Side-chain substitutions in a nanobody modelled against a Rhizobium DUF1476 protein

A glutamate on a helix of the target, a DUF1476 domain-containing protein from Rhizobium, stands out at the binding site: a run of consecutive nanobody residues hydrogen-bonds to it. None of the binders described here has been made or assayed, and all structures and binding effects are computed.

Target sequence: MCIILSAFNNSLLNEGLKQGMLMITMRDRAQALEMKYTQEQTWLFRAEARRNKLIGLWAAETMGAQDPLGYATNLAEWGVEHPTDVQLIDRLRQDFTAANVVLNEDEITSRMHALLIEILEEMRT

Starting nanobody sequence: QLQLVESGGGLVQAGGSMRLSCAASRNVFFYSLGWHRQAPGKQRELVAKISFTKANYADSVKGRFTISRDNTKNTVYLQMNSLKVEDTAVYYCAAESFFGGNTYWGQGTQVTVSS

Backbone model:
């Protein structure tokens, strides 16, 4: 929410200064809002990457993978270029099928959403 | 806030068994859960931890202690068998976020093994 300092009409002693302060304040607030928006997009990207890495650790353990951290890192890196939840589930389905392990897609989809919320809450300080 | 509450501690004779429980105040599916202990005059040490399904144990308790978790109850357990006097300590439940955030600790529960 952008807070805009309103100019109060008082004597003409400093009318120009008040207008200058208003323009500077509006510019500063617009820049702050833009920076906040960019920061929130960066946080969402990082939160999604963390979510995908956690899903990868869970998936690797569930499949019995030899290197769970390596699988999870690869999945998170792969997810940078495949950003949708559908793409992640498709990748998990392929990997679970190759490992002959059943994937409960409805359960993991539900947990993916809850996990993202938890990560975003943890990042809020 | 994640709160952890231990229960099940007390006095037990050497060779006996005891089960500790730790209930979490909210969902802990994506947390690593564990038990630590601190004996008088010693530093707190890890006893056992469990990720999603994989458990790890301190060498001093392997084969005697079993950690497990029940995600529907948001509870982690420590089954302690063949207890020894040196297992006497305050046992603490811990939950660590896999994303490297805070570690949450319970208040601790006393376990005293008498000879």
């Amino acid at each position: 929410m952008c807070i805009i300092l309103s100019a109060f009409n008082n004597s003409l002693l400093n009318e120009g200064l008040k207008q200058g302060m208003l323009m500077i304040t509006m510019r500063d607030r617009a820049q702050a809002l833009e920076m906040k928006y960019t920061q929130e997009q960066t946080w969402l990207f990082r939160a999604e990457a963390r979510r995908n890495k956690l899903i990868g650790l869970w998936a690797a353990e569930t499949m019995g993978a030899q290197d769970p951290l390596g699988y999870a890192t690869n999945l998170a890196e792969w997810g940078v270029e495949h950003p949708t939840d559908v793409q992640l589930i498709d990748r998990l389905r392929q990997d679970f099928t190759a490992a002959n392990v059943v994937l409960n897609e409805d359960e993991i989809t539900s947990r993916m959403h809850a996990l993202l919320i938890e990560i975003l809450e943890e990042m809020r300080t | 806030q994640l709160q952890l509450v231990e229960s099940g501690g007390g006095l037990v004779q050497a060779g006996g068994s005891m089960r500790l429980s730790c209930a979490a105040s909210r969902n802990v599916f994506f947390y690593s859960l564990g038990w630590h202990r601190q004996a008088p005059g010693k530093q707190r040490e890890l006893v056992a931890k469990i990720s999603f399904t994989k458990a790890n144990y301190a060498d001093s308790v392997k084969g005697r202690f079993t950690i497990s978790r029940d995600n529907t109850k948001n509870t982690v357990y420590l089954q302690m068998n063949s207890l020894k006097v040196e297992d006497t300590a305050v046992y603490y439940c811990a939950a660590e976020s896999f994303f490297g955030g805070n570690t949450y600790w319970g208040q601790g529960t006393q376990v005293t093994v008498s000879s």

Numbering is sequential along each chain rather than by an antibody scheme. The glutamate is target E61, and its partners are binder S51, F52, T53 and K54 in CDR2, the second binding loop. Binder F29 and F30 in CDR1 and F98 and F99 in CDR3 rest on a helical surface that mixes hydrophobic and charged residues. Each round alters the running best, initially the starting nanobody.

Round 1 makes K54→R in CDR2, where the lysine lies against target E61 and hydrogen-bonds to it through the backbone. The variant is predicted to bind about as tightly as the running best, which stays in place. Arginine still leans on E61, but the backbone bond gives way to a bond with the backbone of target A65, possibly an even exchange.

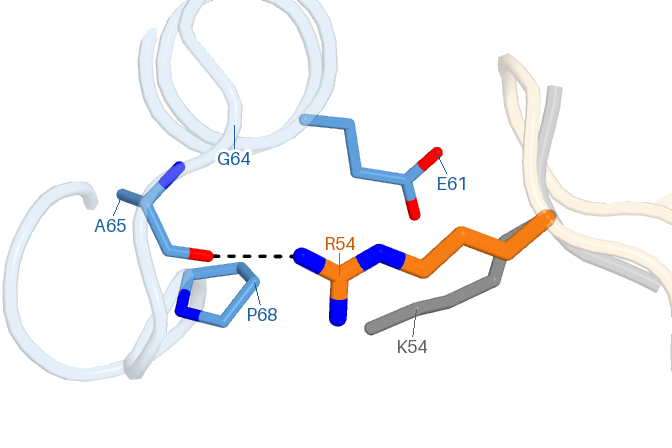
K54→R with the old side chain in gray, the new one in orange, and target E61, G64, A65 and P68 in blue. The close-ups each come from a single predicted structure, whose polar contacts are dashed; a bond that most other predictions lack is treated as absent in the text.

Round 2 makes S51→V in CDR2, replacing a serine that hydrogen-bonds to target E61. This is predicted to make a far looser binder than the running best, and serine stays. The variant cannot be placed reliably on the target. Valine has no hydroxyl to offer the carboxylate, and its branched side chain may crowd the loop.

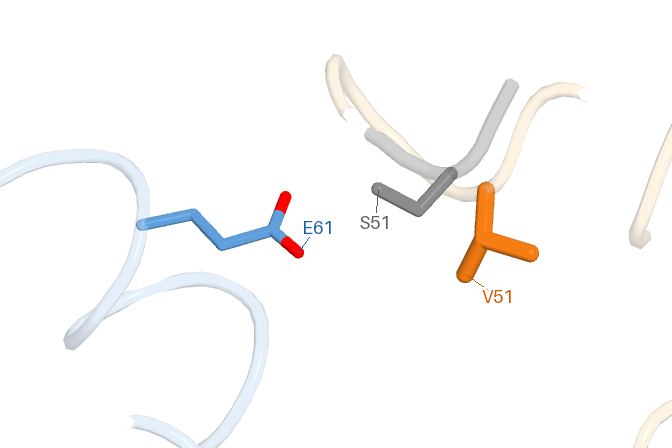
S51→V beside target E61.

Round 3 makes F30→V in CDR1, where the phenylalanine packs against target I55, R111 and L115. The substitution greatly weakens predicted binding and is dropped. No dependable bound structure emerges, but valine is plausibly too short to cover the surface that the ring spans.

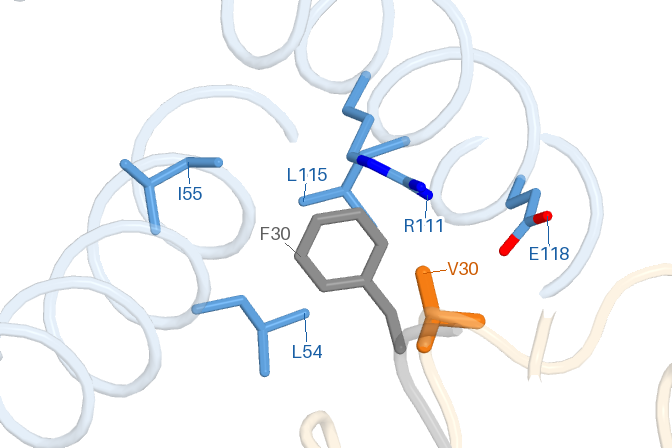
F30→V, laid onto the earlier design's pose, with target L54, I55, R111, L115 and E118.

Round 4 makes T53→S in CDR2, where threonine hydrogen-bonds to target E61 through both backbone and side chain. Computed binding with serine worsens, so threonine remains. The new contacts are uncertain. Because serine keeps a hydroxyl, the loss may trace to the missing methyl group, which could help shape the loop.

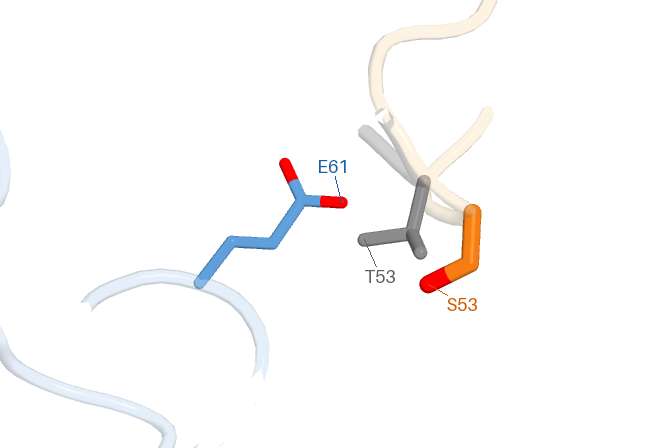
T53→S beside target E61.

Round 5 makes T53→G, replacing the same E61-bonded threonine. The predicted change in binding is a large decrease, and glycine is not kept. The model again settles on no clear arrangement. Removing the side chain altogether may let the backbone that faces target E61 move too freely.

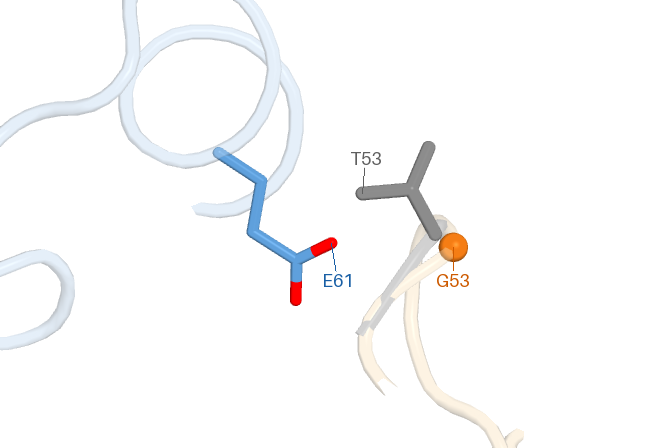
T53→G, laid onto the earlier design's pose, with target E61.

Round 6 makes F30→D at the CDR1 ring that covers target I55, R111 and L115. This variant is expected to bind far more loosely and is set aside. Its position on the target is unresolved. Aspartate could in principle pair with R111, but like valine it lacks the broad nonpolar face that this patch appears to need.

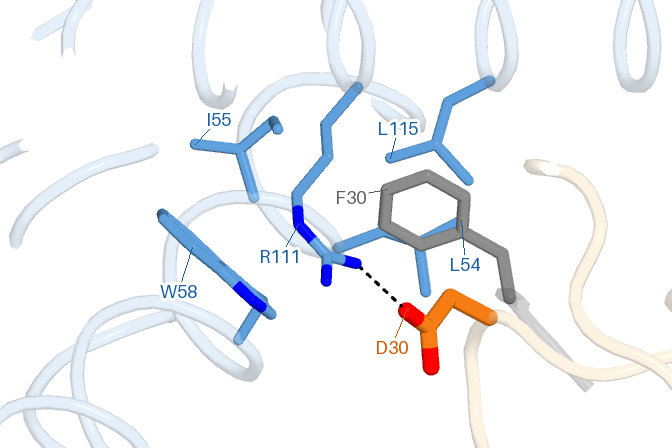
F30→D with target L54, I55, W58, R111 and L115.

Round 7 makes F52→L in CDR2, where the ring contacts target L57, W58 and E61 and the backbone bonds to E61. Leucine is predicted to make a much looser binder, and the running best is unchanged. There is no trustworthy model of the new contacts. Hydrophobicity alone seems insufficient, perhaps because a flat ring fits beside the target tryptophan better than a branched chain does.

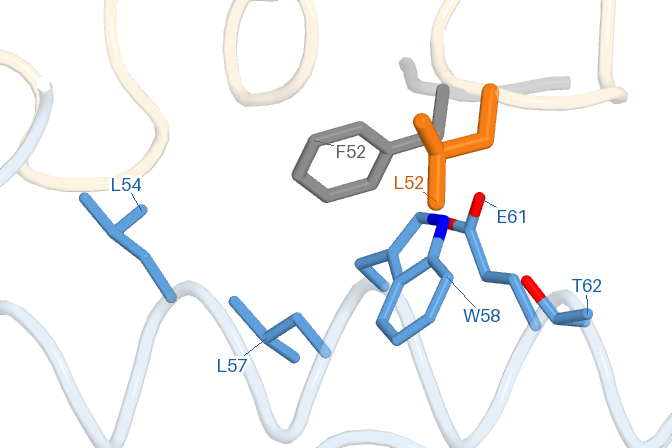
F52→L with target L54, L57, W58, E61 and T62.

Round 8 makes S51→Q at the CDR2 serine bonded to target E61. The substitution sharply weakens modelled binding and is discarded. No reliable placement is found. Unlike valine, glutamine can donate hydrogen bonds, so the result suggests that size matters at this position.

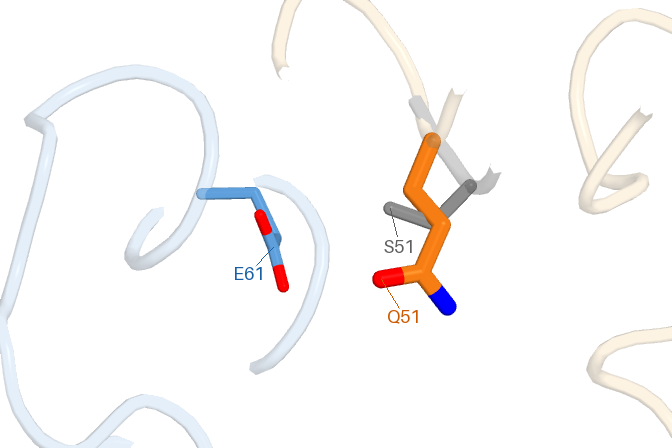
S51→Q beside target E61.

Round 9 makes G100→S in CDR3, where glycine has no consistent contact with the target. Predicted binding with serine improves, and this variant becomes the running best. Serine only grazes target E122, while binder Y31 loses its hydrogen bond to that residue. These contacts do not explain the gain, although replacing glycine may stiffen the loop usefully.

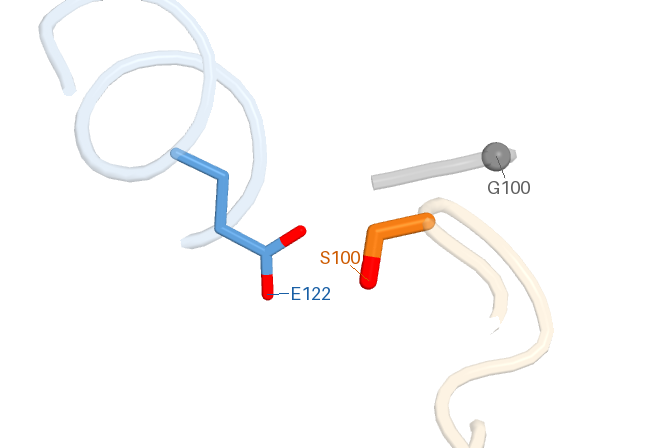
G100→S beside target E122.

Round 10 makes F98→M in CDR3, where the ring of the running best lightly touches target L54. The computed change in binding is an increase, and M98 is carried forward with S100. Methionine touches L54 just as lightly, so the contacts offer no clear reason. A flexible nonpolar chain may simply be easier to accommodate.

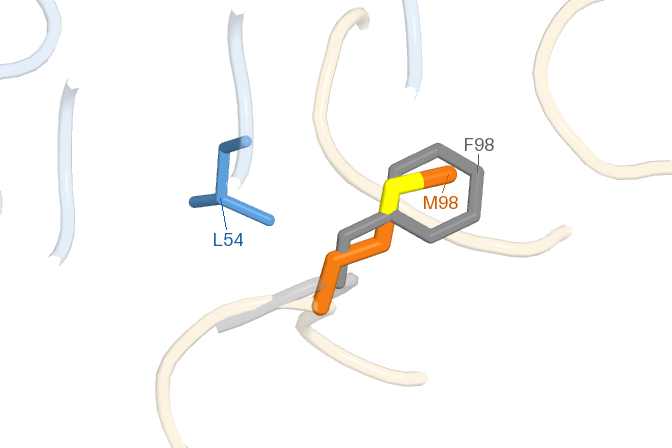
F98→M beside target L54.

Round 11 makes T53→K at the CDR2 threonine whose backbone and hydroxyl both bond to target E61. The variant is predicted to bind much like the running best, which keeps threonine. Lysine retains only the backbone bond, so the hydroxyl looks dispensable. Taken with the serine and glycine results, this suggests that some side-chain bulk helps hold the backbone in position.

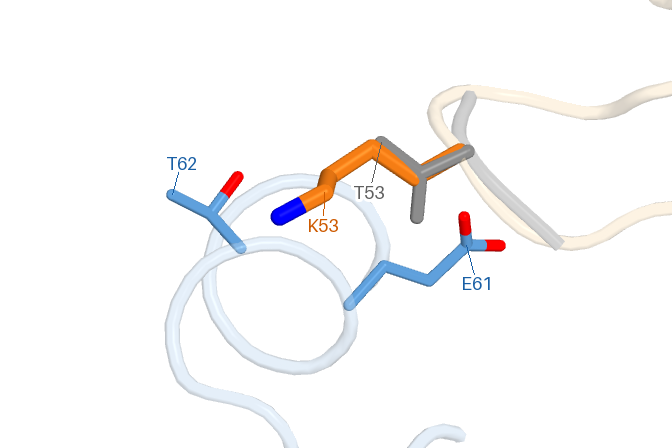
T53→K with target E61 and T62.

Round 12 makes F29→G in CDR1, where phenylalanine rests on target W58 and R111. This is expected to give a far looser binder than the running best and is not adopted. The bound arrangement is uncertain. An aromatic ring can pack well against both tryptophan and the flat end of arginine, and glycine presumably forfeits that packing.

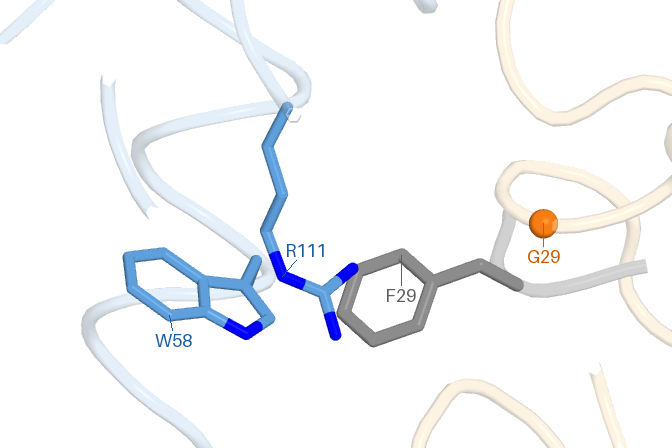
F29→G with target W58 and R111.

Round 13 makes S51→K, again replacing the CDR2 hydroxyl that bonds to target E61. The substitution greatly weakens predicted binding, so serine is retained. Despite its opposite charge, lysine scarcely meets E61, and binder F52 loses its backbone bond to that glutamate. Elsewhere, binder R26 gains a salt bridge and binder Y31 a hydrogen bond with target E118, while binder S100 bonds to target E122. The long side chain may push CDR2 out of position, at a cost these additions do not repay.

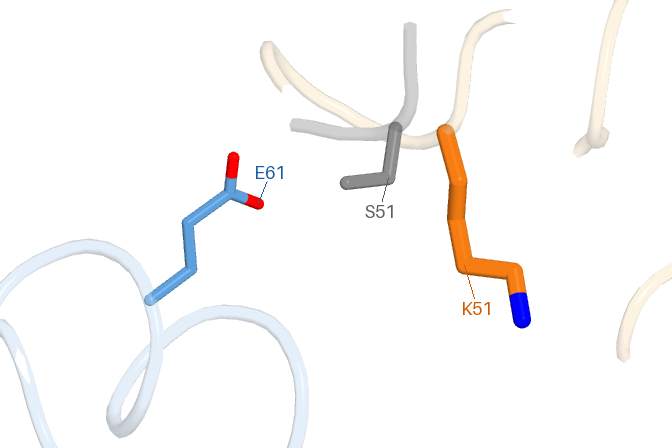
S51→K beside target E61.

Round 14 makes F29→R at the CDR1 ring lying on target W58 and R111. Modelled binding with arginine worsens greatly, and the running best stands. The variant has no well-defined placement. Arginine can stack on tryptophan, but here it probably substitutes poorly for a neutral ring and may be repelled by target R111.

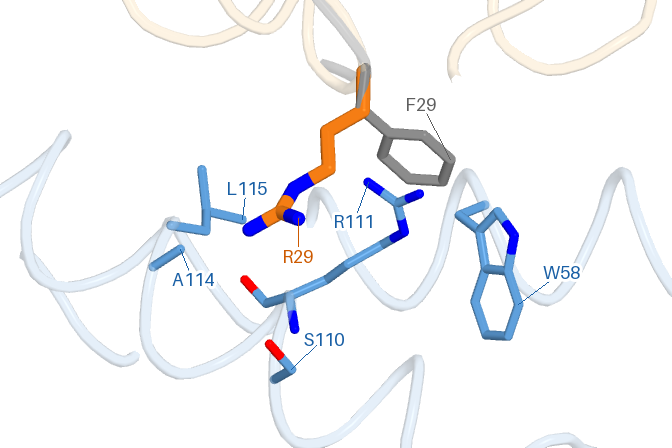
F29→R, laid onto the earlier design's pose, with target W58, S110, R111, A114 and L115.

Round 15 makes S51→I at the E61-bonded serine of CDR2. The predicted effect on binding is a large decrease, and isoleucine is dropped. It only brushes target E61, and the backbone bond from binder F52 is lost again. Binder R26 gains a salt bridge with target E118, and binder F99 and S100 settle against target E118 and E122, respectively. The resemblance to lysine suggests that bulk, whatever its chemistry, disturbs the fit around E61.

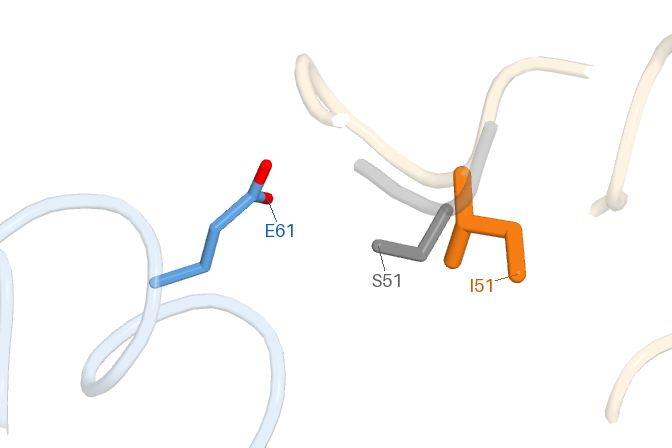
S51→I beside target E61.

Round 16 makes F29→D, replacing the CDR1 ring that contacts target W58 and R111. The variant is computed to bind far more loosely and is not carried forward. Its contacts cannot be assigned with confidence. With glycine, arginine and aspartate all faring badly, loss of the ring is a likelier common cause than charge.

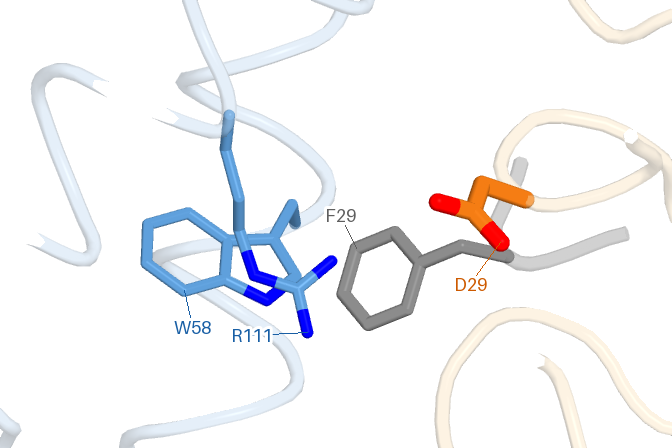
F29→D with target W58 and R111.

Round 17 makes F99→V in CDR3, where the ring in the running best packs against target R50, I119 and E122. Valine is predicted to make a far tighter binder, and this variant becomes the running best. V99 nestles against target E118, I119 and E122, and its backbone hydrogen-bonds to target R50, while binder F30 gives up a contact with target L54. The smaller side chain may let the loop approach closely enough to form that backbone bond.

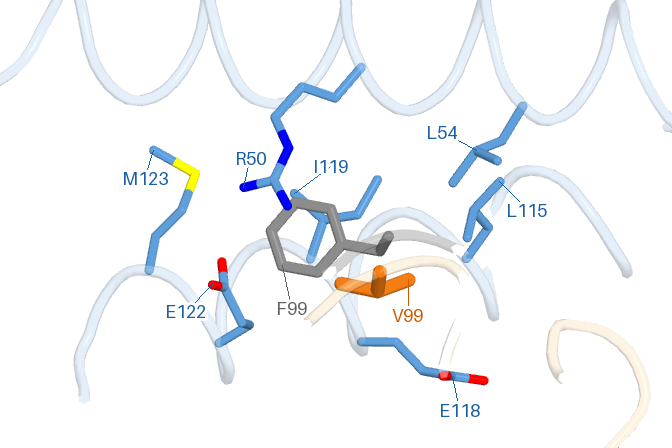
F99→V with target R50, L54, L115, E118, I119, E122 and M123.

The best design overall carries F98→M + F99→V + G100→S. Its interface is modelled with confidence, and its predicted binding is far stronger than that of the starting nanobody.

Final nanobody sequence: QLQLVESGGGLVQAGGSMRLSCAASRNVFFYSLGWHRQAPGKQRELVAKISFTKANYADSVKGRFTISRDNTKNTVYLQMNSLKVEDTAVYYCAAESMVSGNTYWGQGTQVTVSS

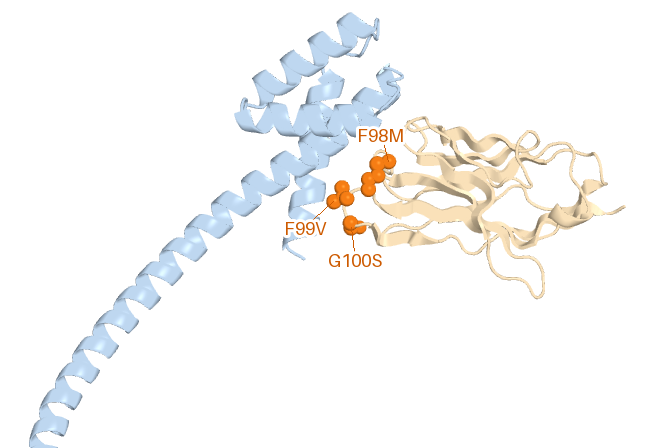
The whole final complex, with the target in pale blue, the binder in pale orange, and the side chains that differ from the start as orange spheres.

Against this target, the predictions favor a binder whose CDR2 surrounds target E61 with hydrogen bonds, from the side chain of S51 and the backbone of positions 52 to 54. Binder position 51 prefers small, polar serine to every larger residue tried. Position 53 accepts threonine or lysine but fares worse with serine and especially glycine, and position 54 accepts lysine or arginine. The predictions also favor aromatic rings at binder F29, on target W58 and R111; at binder F30, on target I55, R111 and L115; and at binder F52, on target L57, W58 and E61.

In CDR3 the preference runs away from phenylalanine, toward flexible methionine at 98 by target L54, compact valine at 99 by target R50, E118, I119 and E122, and serine rather than glycine at 100. The changes to avoid, by these predictions, are shrinking or charging the CDR1 rings, exchanging binder F52 for leucine, and enlarging binder S51, even when doing so brings new polar contacts elsewhere.